Student: What is the target?

Tutor: Gar1, a protein of the H/ACA RNA-protein complex, from the DPANN group of archaea.

Student: The target sequence, possibly a single domain, is: MKKLGVVKSINEGKLVLKTEKLVKIGAKIYDEEGAFVGTVIDYFGPTMGPYLLISPKKAPEPFYGKDLYG

The starting binder, a nanobody numbered sequentially along its chain, is: QVQLVESGGGLVQPGGSLRLSCAASGFTLSSYNMGWFRQDPGKEREFVAALHLIIDETAYADSVKGRFTISRDNAKNTLYLQMNNPKPEDTAVYYCARRDESGRGQGVENYDYWGQGTQVTVSS

In silico complex, binder last:
């Protein structure tokens, strides 16, 4: 799995992830151990360095500052 | 009635500054993803700048990054585009737009309401 970036913030129960490249809506996102975290539901920003909005399957707070993978 | 009305366009010299306003009515501007687009005659509208309410970030086209700033005043229900150091290439009709609630990303097709546009002309 490829490291996507770090969880920058948690807004309205969603994870905001800053990445180097666009990841499509619906893509599955995993933690460092390979466990499923959630899916991409939106993106925003330039093609290089977009923000991803991720809907987590579990409580979002523990993911703050964590690396996520796709 | 959803309405977006742009104003503040006009003639500006290169290196100067101009501030565009977009007054929104019929909806609360701070509840929607908003953007600025621009269009030259005979061309398609192109993305300039946008705000994402949940991500809480701004995005800019590469051609304007560092020179233009999108902002809003929630009390006035108004979106702004501050245009610093404009160049002749920035001459266009500028449009304010609201992203559809089901829209995703920054493409023109994801915006369901548009203003009438305001002309910006950059010349010396």

Where is the site?

Tutor: It covers strands carrying the target's Ser9, Asn11, Lys14, Val16, Ile41 to Phe44, Tyr51 and Leu53, plus loop residues Glu12, Ile25, Gly45 and Pro46. The nanobody approaches with its CDR2 and CDR3 loops. Every structure and effect on binding here is a computational judgment from a predicted interface, not a measurement. Each candidate is built on the best design so far, the reference, and compared with it.

Student: What is the expected affinity change for A59L with G105I?

Tutor: A decrease, with no reliable placement on the target. In the reference, CDR2's Ala59 rests on the target's Phe44 and Gly45, while CDR3's Gly105 hydrogen-bonds to target Asp42 through its backbone. Either small residue may lack room to grow.

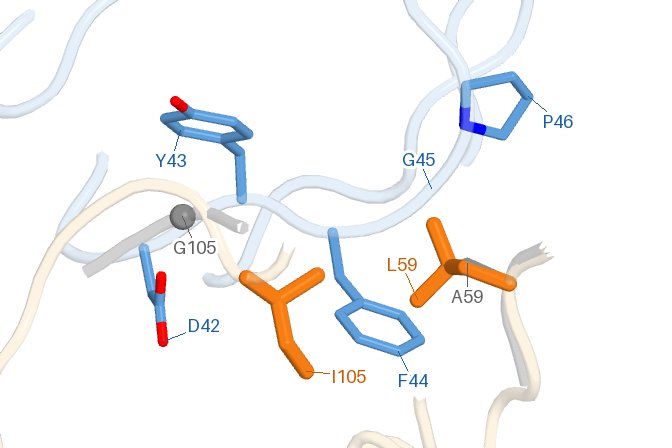
A59L and G105I near target Asp42, Phe44 and Gly45, with old side chains gray, new ones orange and target residues blue. In every panel, a dashed line is a polar contact in that particular model; only those that persist from model to model count as bonds in the text.

Student: Do I54L and E57K, in CDR2, make a better or a worse binder?

Tutor: A worse one, by prediction, and its position is uncertain. Binder Ile54 touches the target's Asn11 and Leu53. Binder Glu57 lies against target Phe44, hydrogen-bonds to Tyr51 and forms a salt bridge with Lys8. Reversing that charge could bring repulsion, though the two mutations aren't separated here.

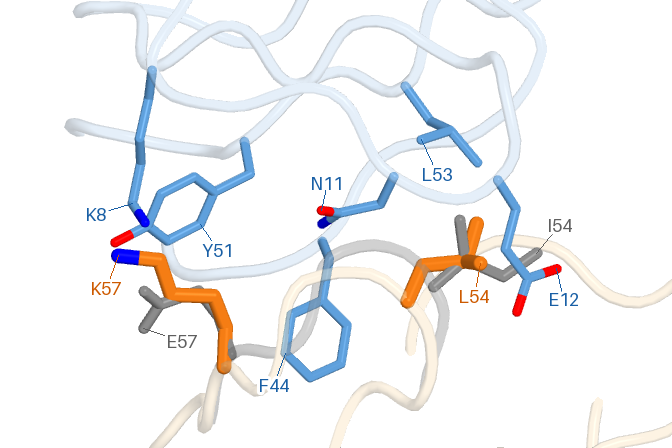
I54L and E57K beside target Lys8, Asn11, Tyr51 and Leu53.

Student: Do R99W and G105Q, in CDR3, weaken binding?

Tutor: Yes, it is predicted to be weaker, with no dependable pose. The binder's Arg99 and Gly105 both engage target Asp42, by a salt bridge and a backbone hydrogen bond respectively. Tryptophan cannot supply the charge, and glutamine may crowd the backbone's approach.

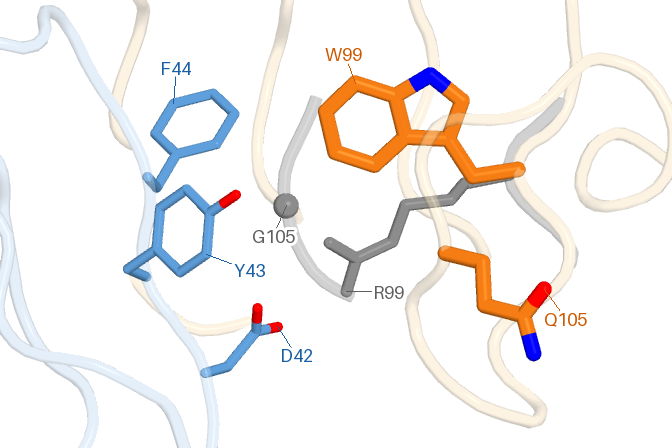
R99W and G105Q near target Asp42, Tyr43 and Phe44.

Student: What's the likely effect of I55R, R104E and G105N?

Tutor: Likely a loss in binding; no convincing complex emerges. CDR2's Ile55 sits among the target's Val16, Phe44, Tyr51 and Leu53, an awkward place for a charge. CDR3's Arg104 bonds to target Ile41's backbone and lies against Asp42, which could repel glutamate. Binder Gly105 changes too, so the blame is unresolved.

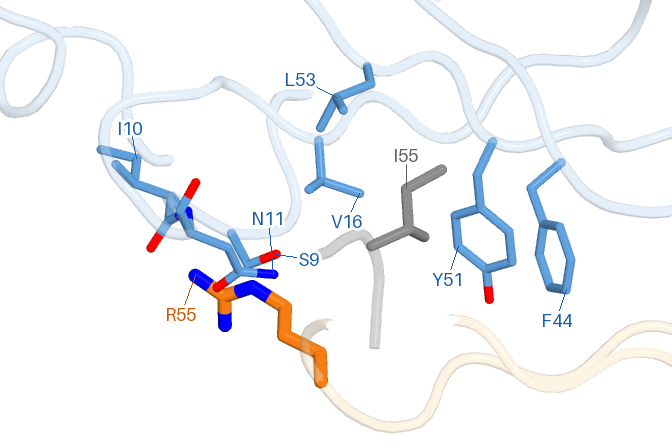
I55R among target Val16, Phe44, Tyr51 and Leu53.

Student: Should L53W, I55S and G105L go into affinity maturation?

Tutor: Not as a set; they are predicted to undermine binding and leave the pose unsettled. The binder's own Leu53, in CDR2, has no consistent target contact. Serine would give up much of binder Ile55's hydrophobic packing, and leucine adds bulk at Gly105. No single cause is isolated.

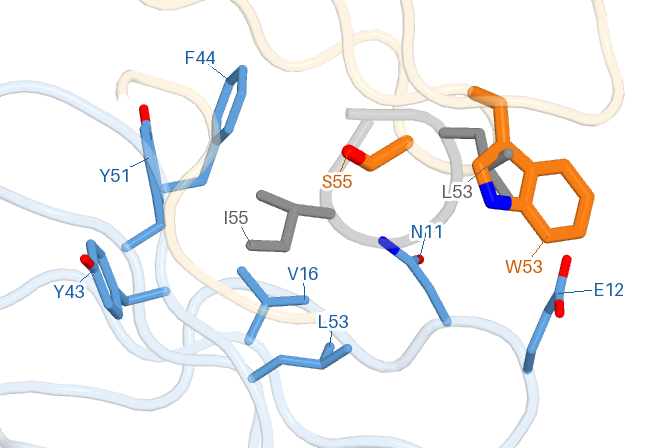
I55S and L53W with target Asn11, Val16, Phe44 and Tyr51.

Student: What affinity change is expected from E57L with N110S?

Tutor: None to speak of in the prediction, so the starting design remains the reference. Binder Leu57 still touches target Tyr51 but loses glutamate's polar bonds and its Phe44 contact. New packing by the binder's framework Phe47 on target Gly45 and Pro46 may compensate. CDR3 position 110 has no lasting contact either way.

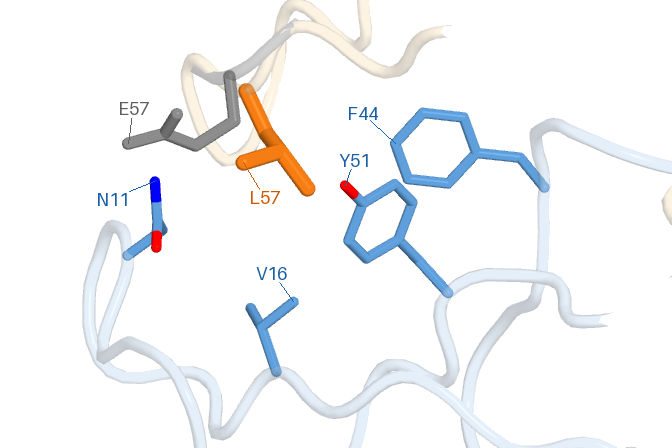
E57L beside target Val16, Phe44 and Tyr51.

Student: Is the binder better or worse with H52Y and G105Y?

Tutor: Worse, as modelled, and it cannot be placed with confidence. CDR2's His52 hydrogen-bonds to target Asp42 and leans on Phe44, and binder Gly105 bonds to that same aspartate. Two large rings may overfill this spot.

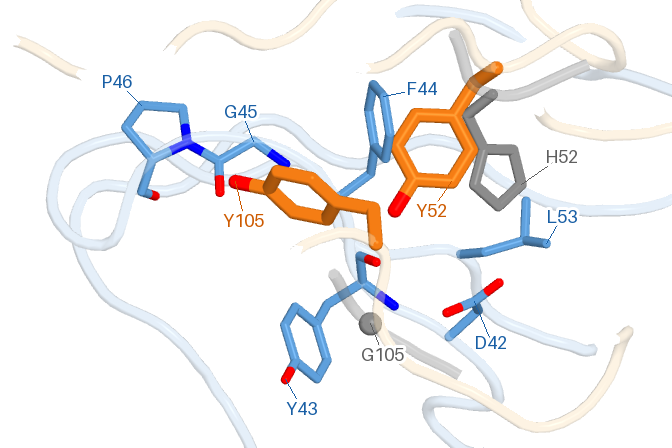
H52Y and G105Y around target Asp42, Tyr43 and Phe44.

Student: Does H52Y with R104K weaken binding?

Tutor: Yes, according to the prediction, again without a trustworthy pose. Tyrosine may be too long to reproduce binder His52's bond to target Asp42. Lysine keeps binder Arg104's charge but has fewer hydrogen-bond donors to offer target Ile41's backbone. Either could be responsible.

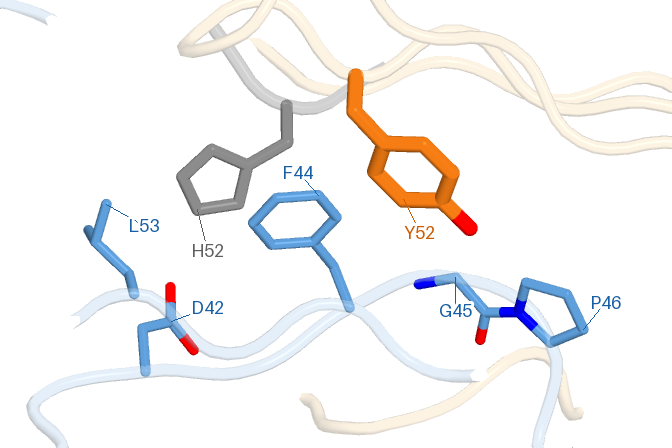
H52Y beside target Asp42 and Phe44.

Student: What's the likely effect of I54L with E57F?

Tutor: Likely a gain in binding, and this candidate becomes the reference. The pose shifts. Binder Phe57 trades glutamate's polar bonds for packing across the target's Val16, Phe44 and Tyr51, and binder Phe47 meets target Gly45 and Pro46. Binder Leu54 loses the contacts with target Asn11 and Leu53, only grazing Glu12 and Ile41. The earlier E57K candidate also carried I54L, so phenylalanine outperforms lysine here, plausibly because the patch is largely hydrophobic.

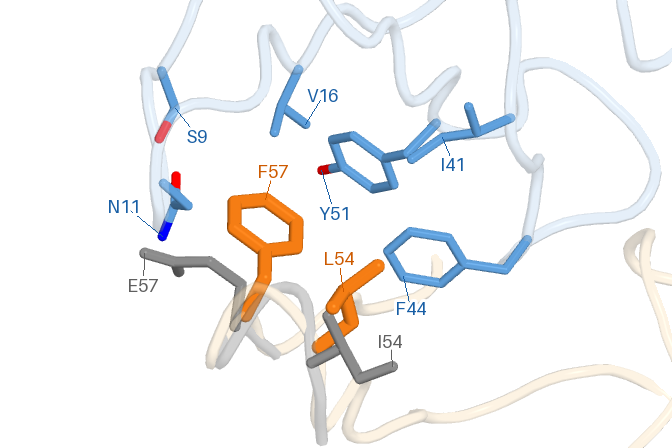
E57F and I54L with target Asn11, Val16, Ile41, Phe44 and Tyr51.

Student: Should R104Y go into the maturation round?

Tutor: No; it is predicted to undermine binding. Binder Arg104 now lies against the target's Ile25 and Asp42, and tyrosine keeps only Ile25. Binder Arg99 also loses a hydrogen bond to target Tyr43's backbone. A positive side chain seems better suited to the aspartate's surroundings.

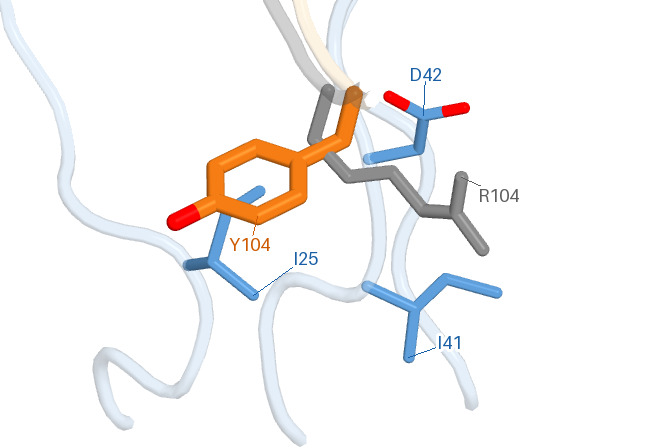
R104Y near target Ile25, Ile41 and Asp42.

Student: How is affinity expected to change with I55W, D56P and R104I?

Tutor: A large decrease is predicted, with no credible docking. Binder Ile55 fits against the target's Asn11, Lys14 and Leu53, where tryptophan may be too bulky. CDR2's Asp56 only brushes target Asn11, but proline could distort the loop. Isoleucine also removes binder Arg104's charge beside target Asp42.

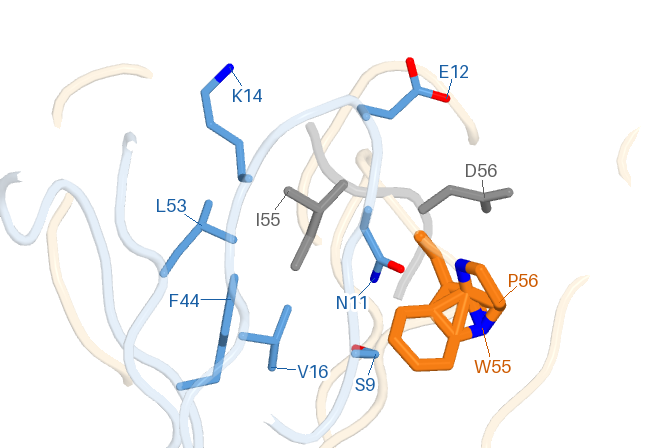
I55W and D56P near target Asn11, Lys14 and Leu53.

Student: Do G103A, Q106D and N110S, all in CDR3, give a better or a worse binder?

Tutor: A better one, in the prediction, and all three carry forward. Binder Gln106 touches the target's Leu22, Tyr43, Phe44 and Pro50 and bonds to Thr47's backbone. The shorter Asp106 instead sits on target Phe44 and Gly45, bonding to Gly45's backbone, while binder Arg104 regains its bond to target Ile41. Binder positions 103 and 110 make no regular contact before or after. The loop may be better seated, but no mutation earns individual credit.

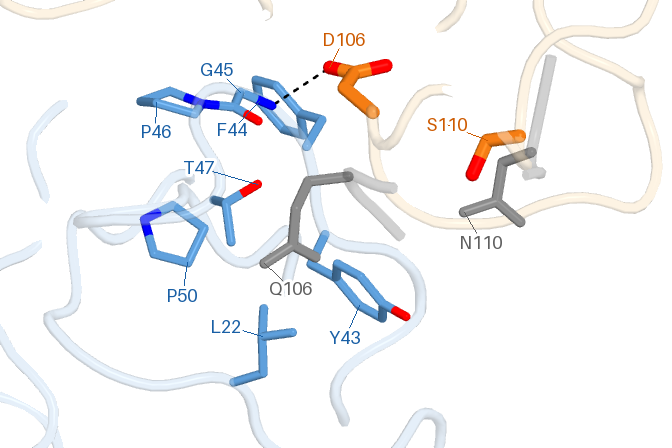
Q106D and N110S with target Leu22, Phe44, Gly45 and Thr47.

Student: Does L53W alone weaken binding?

Tutor: No, binding is predicted to be stronger, making this the reference. Neither leucine nor tryptophan at this binder position touches the target consistently. However, binder Arg99 recovers its bond to target Tyr43's backbone, and binder Arg104 gains a salt bridge with target Asp42. The effect may be indirect, through loop positioning. Its earlier appearance alongside I55S and G105L shows how a losing combination can contain a useful mutation.

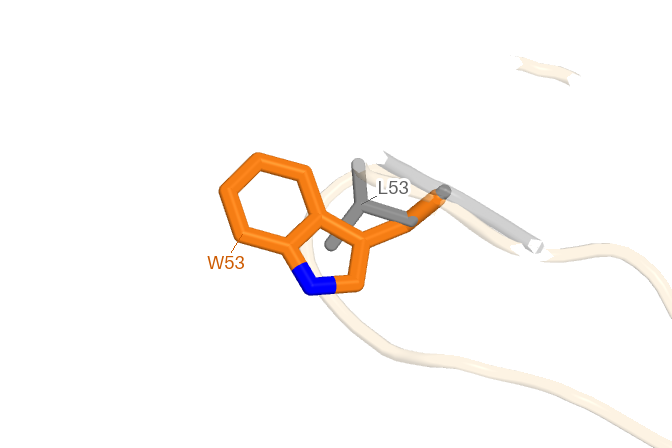
L53W, with no target residue near enough to draw.

Student: What's the likely effect of I55P, F57L and D106N?

Tutor: Likely a large loss in binding, with the pose left in doubt. Proline removes binder Ile55's backbone NH, which may disrupt its hydrogen bond to target Asn11. Leucine replaces the binder's Phe57 ring on target Ser9, Val16, Phe44 and Tyr51, and asparagine neutralizes binder Asp106 beside target Gly45. These effects can't be disentangled here.

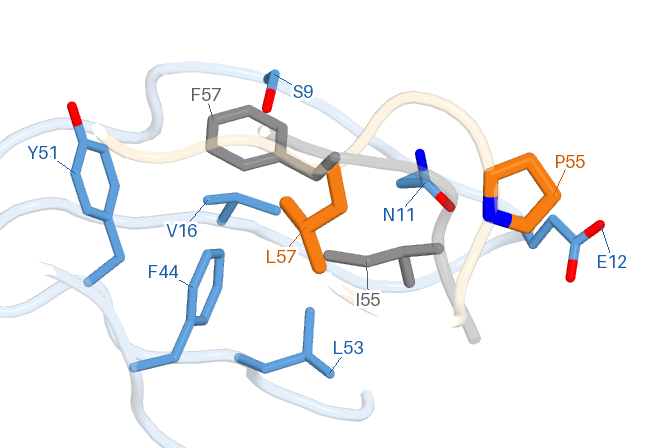
F57L and I55P beside target Ser9, Asn11, Val16, Phe44 and Tyr51.

Student: Should F57L by itself go into maturation?

Tutor: No; it is predicted to undermine binding severely. Leucine still reaches the target's Val16, Phe44 and Tyr51 but loses Ser9, and binder Ile55 slips off target Phe44. Leucine was roughly comparable to glutamate in the earlier E57L candidate, so hydrophobicity alone seems insufficient; the broad aromatic ring probably fills the patch better.

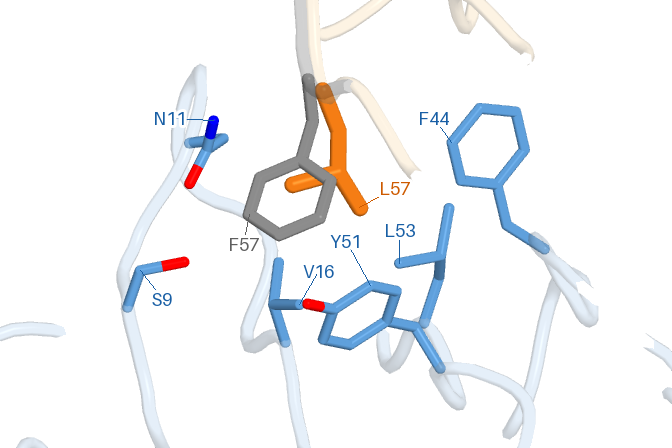
F57L against target Ser9, Val16, Phe44 and Tyr51.

Student: What is the expected affinity change for D56E?

Tutor: A large decrease is predicted. Binder Asp56 has just a glancing contact with target Asn11, and glutamate has none that persists. That hardly explains so big a drop. Perhaps the shorter side chain helps shape CDR2.

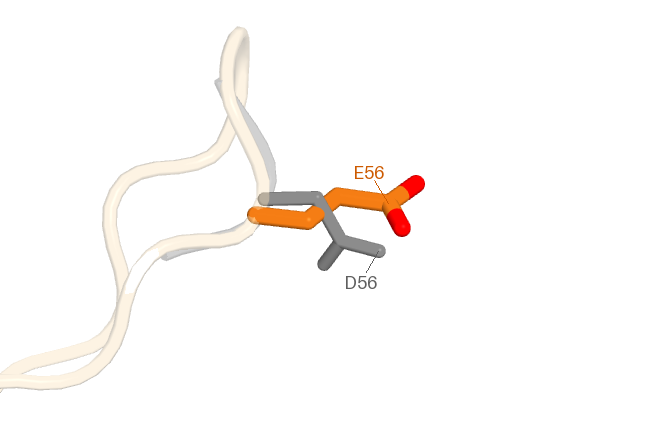
D56E, with no target residue in drawing range.

Student: Would R99Q, R104Y and D106G make the binder better or worse?

Tutor: Much worse, by prediction, with no well-defined complex. Binder Arg99 and Arg104 both form salt bridges with target Asp42, and they bond to the target backbone at Tyr43 and Ile41 respectively. Both charges go, along with the binder's Asp106 side chain on target Phe44 and Gly45. Of these, only R104Y has been assessed alone, and it was unfavorable.

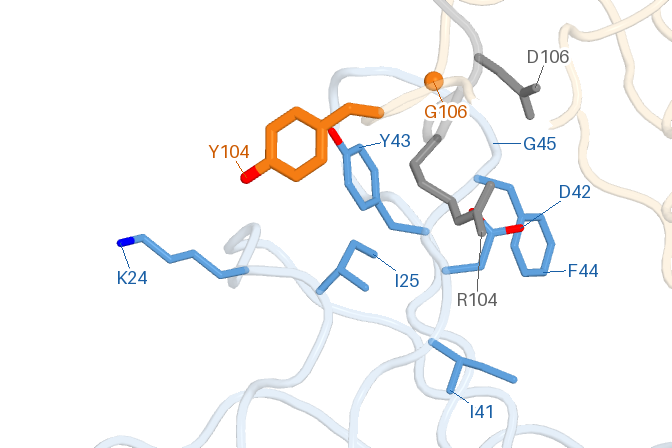
R104Y and D106G along target Ile25, Ile41, Asp42, Phe44 and Gly45.

Student: Does G105L on its own weaken binding?

Tutor: Yes, it is predicted to be far weaker. Binder Gly105 now pairs backbone to backbone with target Tyr43. Leucine holds no stable contact, and neighboring binder Arg104 loses its bond to target Ile41 and its packing on Asp42. Glycine probably permits a close approach or backbone shape that larger residues cannot, consistent with every candidate that replaces it faring worse.

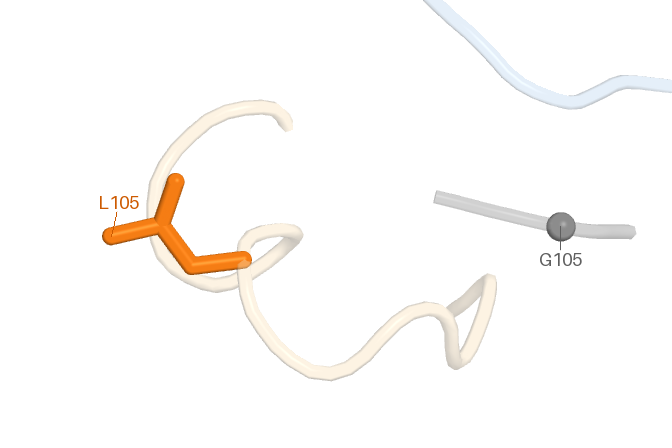
G105L, shown without target residues because none is close enough.

Student: What's the likely effect of D56N?

Tutor: Likely no real change, so the reference stands. Like aspartate, the binder's asparagine just skims target Asn11. Since glutamate keeps the charge and fares badly, while asparagine keeps the size and is tolerated, length seems to matter more than charge here.

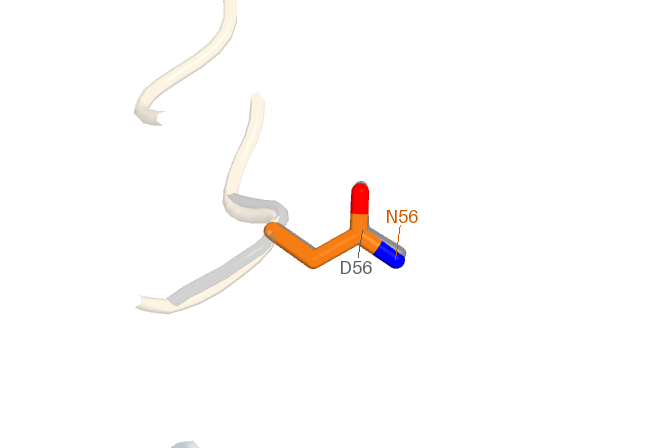
D56N, with no target residue close enough to appear.

Student: Which design is best overall?

Tutor: The one carrying L53W, I54L, E57F, G103A, Q106D and N110S. It is predicted to bind far better than the start, with a confidently modelled interface.

Its sequence is: QVQLVESGGGLVQPGGSLRLSCAASGFTLSSYNMGWFRQDPGKEREFVAALHWLIDFTAYADSVKGRFTISRDNAKNTLYLQMNNPKPEDTAVYYCARRDESARGDGVESYDYWGQGTQVTVSS

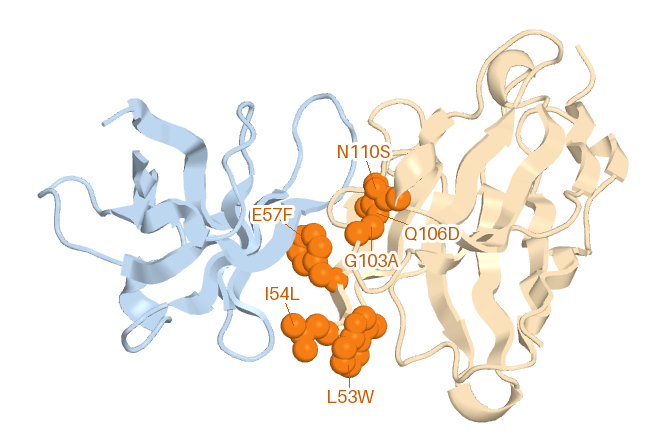
The whole final complex, with the target pale blue, the binder pale orange and side chains that differ from the start as orange spheres.

Student: So what does this target want from a binder?

Tutor: The predictions favor hydrophobic cover around the target's Phe44 and polar partners around its Asp42. For the first, the binder needs an aromatic Phe57 spanning target Val16, Phe44 and Tyr51, beside Ile55, whose backbone also bonds to target Asn11. Small Ala59 and framework Phe47 extend the binder's packing. For the second, binder Arg99 and Arg104 provide positive charge and His52 a hydrogen bond.

The predictions also favor backbone recognition, with binder Gly105 pairing with target Tyr43 and Asp106 bonding to target Gly45. Away from firm contact, they prefer tryptophan at binder position 53 and a short aspartate or asparagine at 56.

On the binder, they argue against enlarging Gly105, lengthening Asp56, putting leucine or lysine at 57, or replacing Arg104 with tyrosine. Changes to His52, Ile55, Ala59 and Arg99 also look risky, though those are seen only in combinations.